Client: The target is glutamyl-tRNA(Gln) amidotransferase subunit E from Acidaminococcaceae: MSIKDLLTADMKQAMRDRESGKLALGVIRMARSNIRNIEIDDKKDLSDDEVMAVLMKEVKMRQDSIEEFKKAGRVELVEQNEKEIAVLQKYLPQQLSDEELKALVQEAVTECGATSQKDMGKVMPLVIGKTKGRADGKRINMLVREILK

The starting minibinder is: METAWERLRKFQSPRWSKRAKEIAKFTVRRALANGVSDEEIVRLLKEAAKKGLSSAVQAAFRLAELLKRNQ

Consultant: All structures here are computer models, and every effect on binding is predicted from them rather than measured.

Client: The first variant combines binder substitutions R19→K, E22→D and E65→Q. R19 forms salt bridges with target D64, E67 and E68, E22 grazes target M61, and E65 pairs with target R74. What happens?

Consultant: Predicted affinity holds steady, so the starting design remains the template. K19 keeps only the E67 bridge, D22 rests against M61, and Q65 has no lasting partner. Binder A60 gains contact with target F69, so new packing may offset the lost bridges.

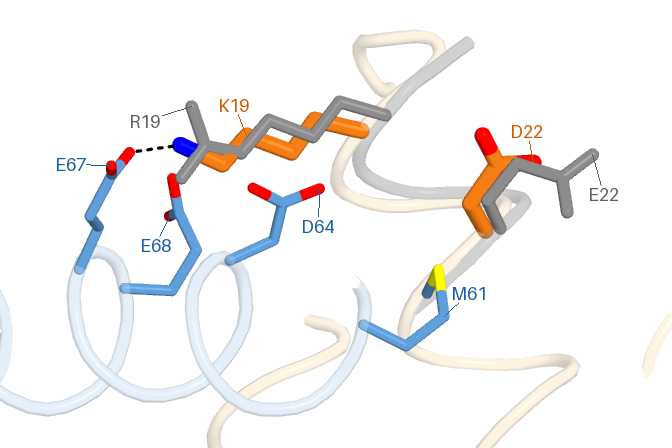
R19→K and E22→D beside target M61, D64, E67 and E68, with old side chains gray, new ones orange and target residues blue. In every panel, a dashed line is a polar contact in that particular model; the discussion ignores those that don't recur across predictions.

Client: What about R29→Y, A33→K and Q71→H? Binder R29 and A33 lie against target M30, while Q71, in a loop, hydrogen-bonds to target Q80.

Consultant: Predicted affinity falls steeply, and no reliable bound arrangement emerges. Tyrosine and lysine may crowd M30, but the three effects cannot be separated.

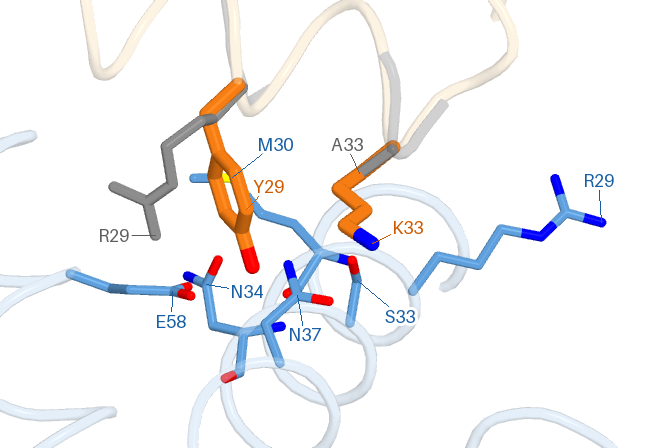
R29→Y and A33→K overlaid on the template's pose, near target R29, M30 and S33.

Client: And I23→V with F26→L? Both sit in the binder's second helix, I23 against target D64 and F26 against target M30, E58, M61 and R62.

Consultant: The pair lowers predicted affinity and leaves the docking uncertain. Both side chains shrink, and leucine may cover that broad patch less well than a flat ring.

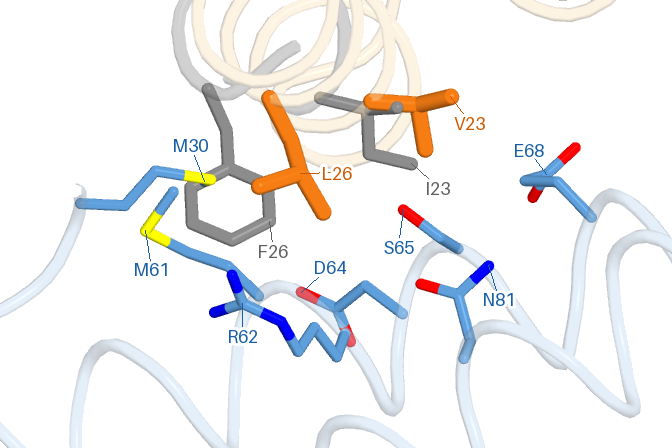
I23→V and F26→L with target M30, M61, R62 and D64.

Client: Suppose F26→R comes with Q71→M, replacing that ring and the hydrogen-bond partner of target Q80?

Consultant: There is a large fall in predicted affinity, with no dependable pose. Arginine would bring positive charge near target R62, and methionine cannot reproduce glutamine's hydrogen bond. Either could contribute.

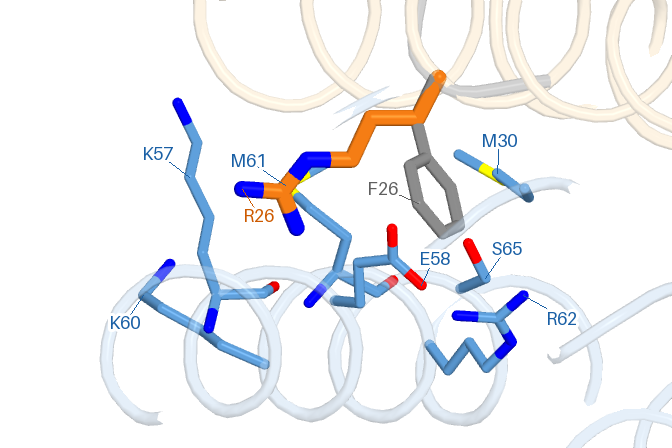
F26→R overlaid on the template's pose, among target M30, E58, M61 and R62.

Client: How does E22→F fare alone? The glutamate only brushes target M61.

Consultant: Predicted affinity falls, and the binder's placement becomes unclear. The contacts do not explain why, though a bulky ring may fit poorly at this edge.

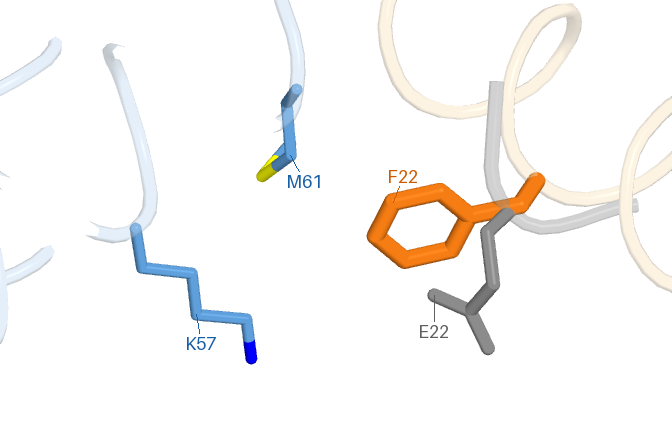
E22→F near target K57 and M61.

Client: What does V57→A do? This valine, in the binder's fourth helix, leans on target E68.

Consultant: It leaves predicted affinity about level. Alanine scarcely reaches E68, which suggests that the valine's contact contributes little.

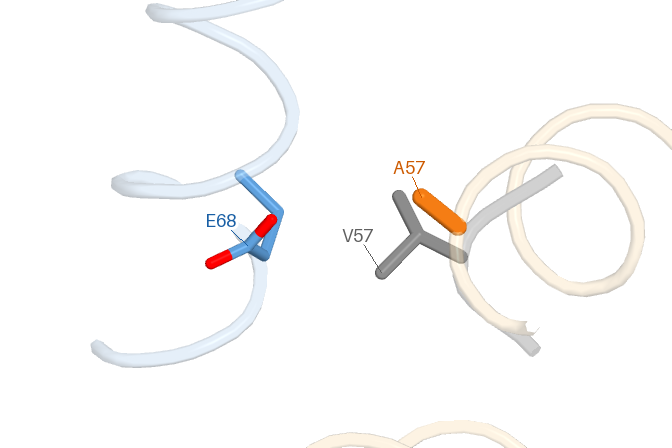
V57→A beside target E68.

Client: Next is F61→Y. Binder F61 nestles against target F69, A72 and L77.

Consultant: Predicted affinity is essentially unchanged. Tyrosine keeps F69 and A72, loses L77 and hydrogen-bonds to the backbone of target E68, plausibly an even trade.

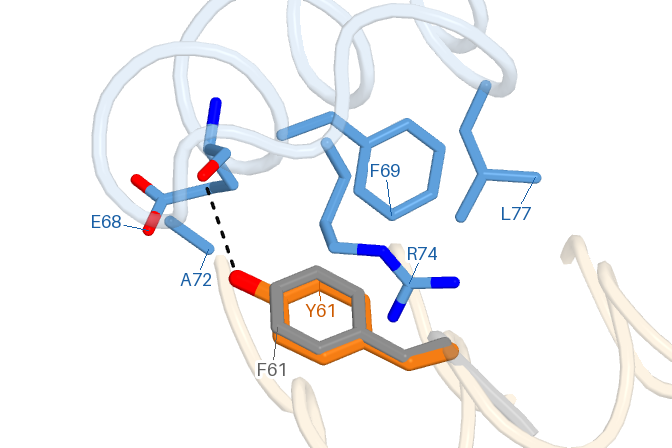
F61→Y with target E68, F69, A72 and L77.

Client: And F61→R, at that same nonpolar patch?

Consultant: Again, predicted affinity hardly moves. Arginine gives up the ring's contacts and lies along target R74 despite their shared charge. The ring appears dispensable, and the template stays.

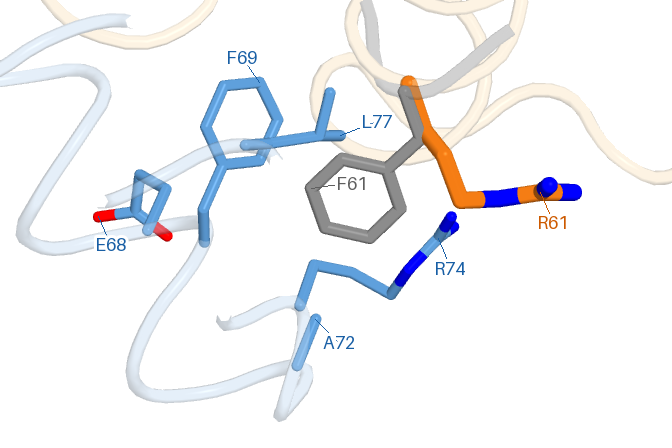
F61→R near target F69, R74 and L77.

Client: What if F26→W joins F61→L, altering both the ring by target M30 and the ring by target F69?

Consultant: Predicted affinity drops, without a trustworthy pose. Since binder position 61 tolerates quite different residues, I suspect tryptophan's bulk, although neither substitution is isolated.

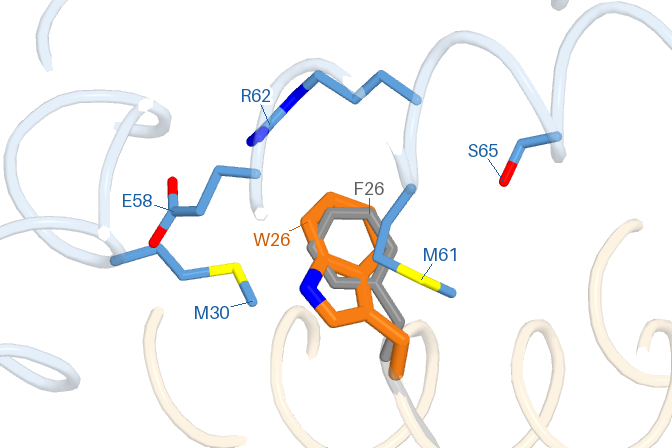
F26→W among target M30, M61 and R62.

Client: Consider F26→L, R30→K and F61→E. Besides the two rings, this replaces binder R30, which touches target M30, bridges to target E84 and sits near target R62.

Consultant: Here predicted affinity falls, and the modelled complex is unreliable. Every variant replacing F26 has lost ground, hinting that phenylalanine fits best, though other substitutions always accompany it.

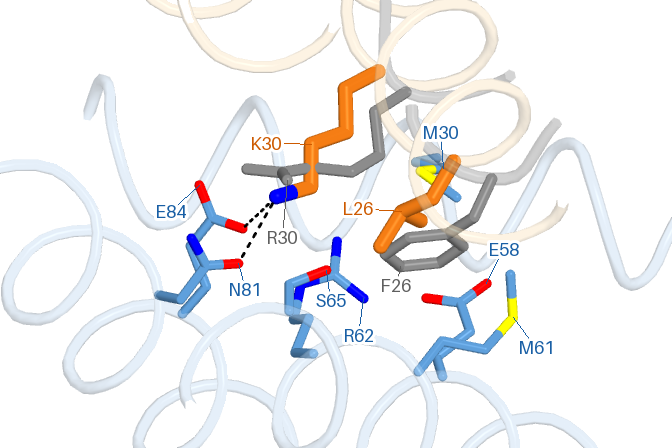
R30→K and F26→L with target M30, M61, R62 and E84.

Client: What about I23→V with F61→I? The old residues meet target D64 and the F69, A72 and L77 patch, respectively.

Consultant: Predicted affinity rises sharply, making this the new template. V23 reaches target D64, S65 and E68, while I61 contacts target F69, R74 and L77. Binder A60 also meets F69, though binder R19 loses its bridges to D64 and E67. Smaller branched side chains may let the helices settle more snugly, but the credit belongs to the pair.

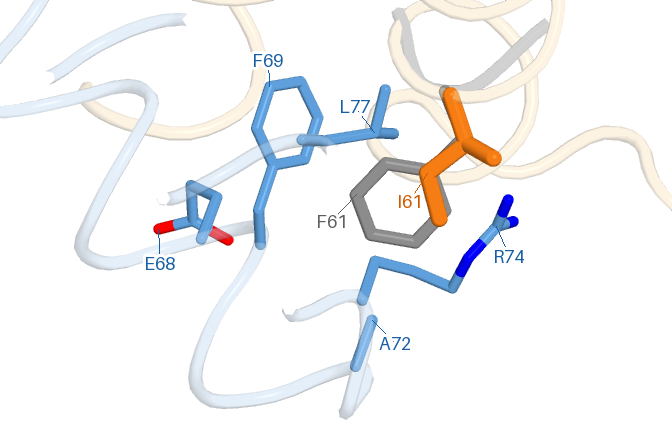
F61→I beside target F69, R74 and L77.

Client: On that template, what does E65→K do? The glutamate forms a salt bridge with target R74.

Consultant: Predicted affinity declines. Lysine puts positive charge beside R74, and binder A64 loses contact with target F69. Neutral glutamine was tolerated in the first variant, so repulsion may matter more than the missing bridge.

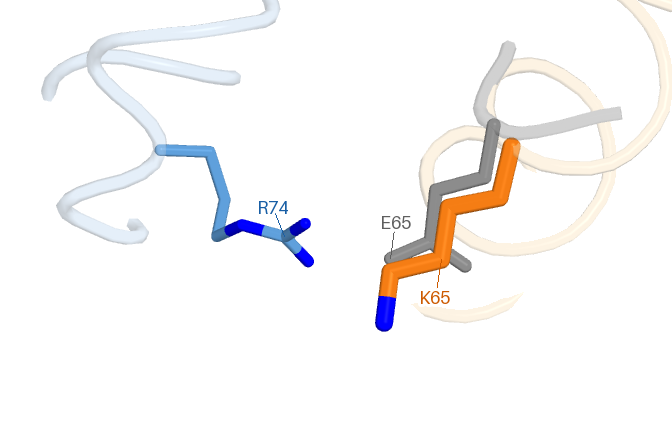
E65→K beside target R74.

Client: And R19→Y with E22→R? Binder R19 now touches target D64 and bridges to target E68, while E22 still skims target M61.

Consultant: Together they reduce predicted affinity. Y19 hydrogen-bonds to D64 but cannot form a salt bridge, R22 hardly reaches M61, and binder N34 loses its hydrogen bond to the backbone of target G26. This acidic stretch probably prefers a positive residue at 19.

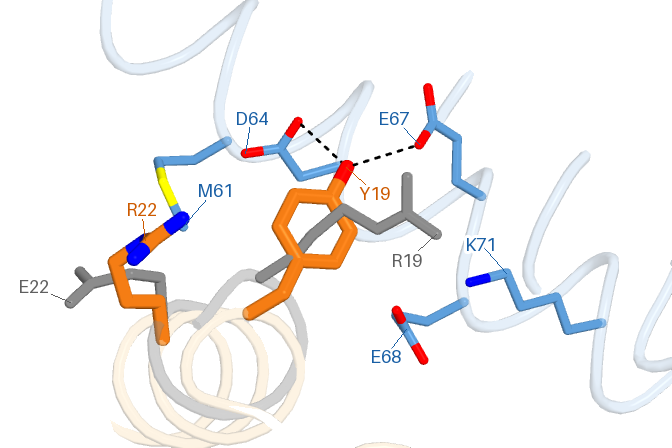
R19→Y and E22→R with target M61, D64, E67 and E68.

Client: How about R30→E, A60→G and E65→K? The old residues engage target M30 and E84, F69, and R74, respectively.

Consultant: Predicted affinity falls a long way, and no convincing pose remains. E65→K is already unfavorable alone. In addition, glutamate could repel E84, and glycine could loosen the helix while removing the methyl group that meets F69.

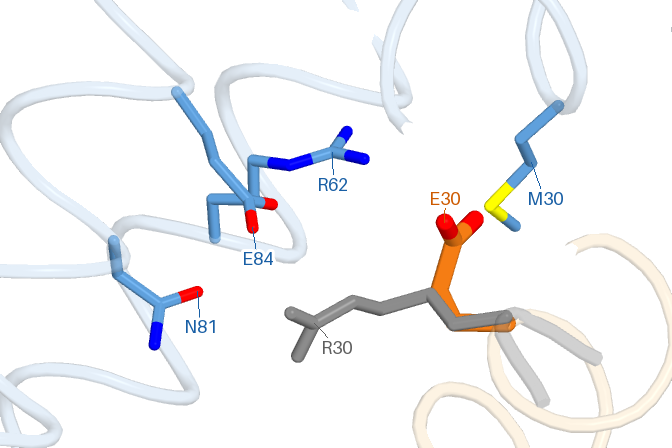
R30→E overlaid on the template's pose, near target M30, R62 and E84.

Client: What happens with A56→P? This alanine, in the binder's fourth helix, makes no consistent target contact.

Consultant: A large rise in predicted affinity makes this the template. Proline has no steady partner either, so contacts do not explain the gain. Its rigid ring may help set the start of the helix.

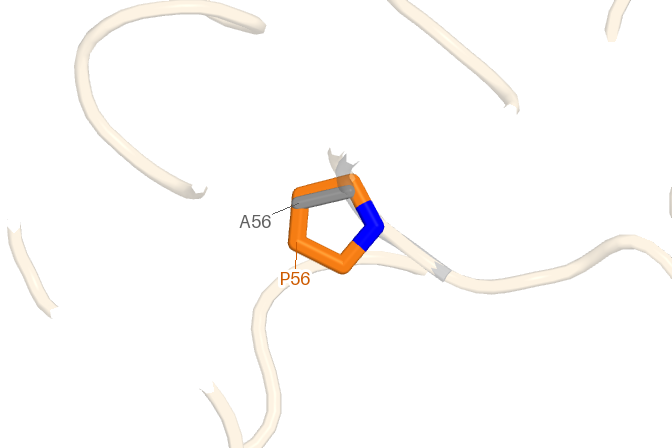
A56→P, with no target residue close enough to be drawn.

Client: And S17→K, A20→G and R30→Q? Binder S17, in a loop, and A20 both graze target E68. R30 touches target M30 and bridges to E84, close to target R62.

Consultant: Predicted affinity rises, and all three are kept. K17 has no stable contact, G20 still just reaches E68, and binder V23 loses its E68 contact. Q30 retains M30 and hydrogen-bonds to E84. It may help by avoiding repulsion from R62, though its share is unknown.

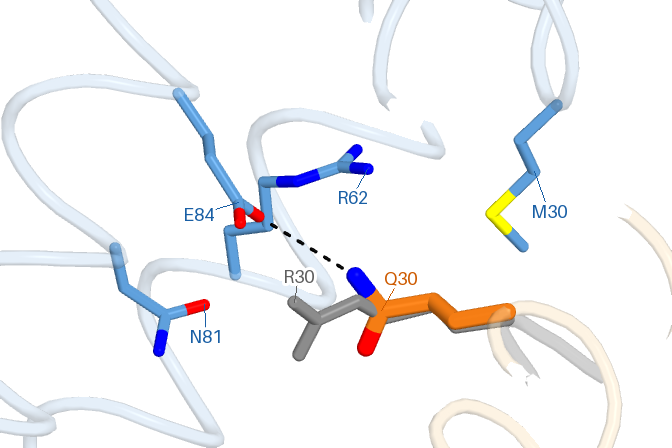
R30→Q with target M30, R62 and E84.

Client: Which design comes out best overall?

Consultant: That one, with a confidently modelled interface and predicted affinity far above the start. It carries S17→K, A20→G, I23→V, R30→Q, A56→P and F61→I.

Its sequence is: METAWERLRKFQSPRWKKRGKEVAKFTVRQALANGVSDEEIVRLLKEAAKKGLSSPVQAAIRLAELLKRNQ

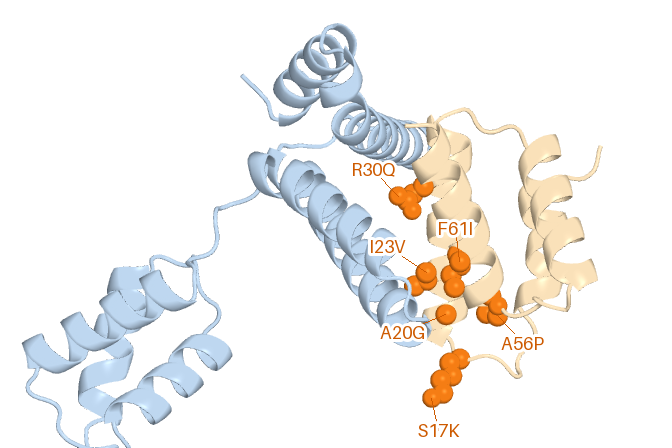
The whole final complex, target pale blue and binder pale orange, with side chains that differ from the start as orange spheres.

Client: So what does this target want from a binder?

Consultant: The predictions favor two helices with closely fitted side chains, though much of the evidence comes from combined substitutions. On the binder's second helix, they favor F26 against target M30, M61 and R62, small A33 beside M30, and compact V23 by D64 and S65. Around these, a positive residue at 19 faces the target's acidic stretch, neutral Q30 bonds to E84, and N34 reaches the G26 backbone.

On the fourth helix, they favor proline at 56 and modest nonpolar residues, A60, I61 and A64, over target F69 and L77. Binder E65 pairs with target R74, and Q71 just beyond the helix bonds to target Q80.

They argue against lysine at binder position 65 and phenylalanine at 22. Less certainly, they discourage replacing F26, crowding target M30, or putting an acid opposite target E84.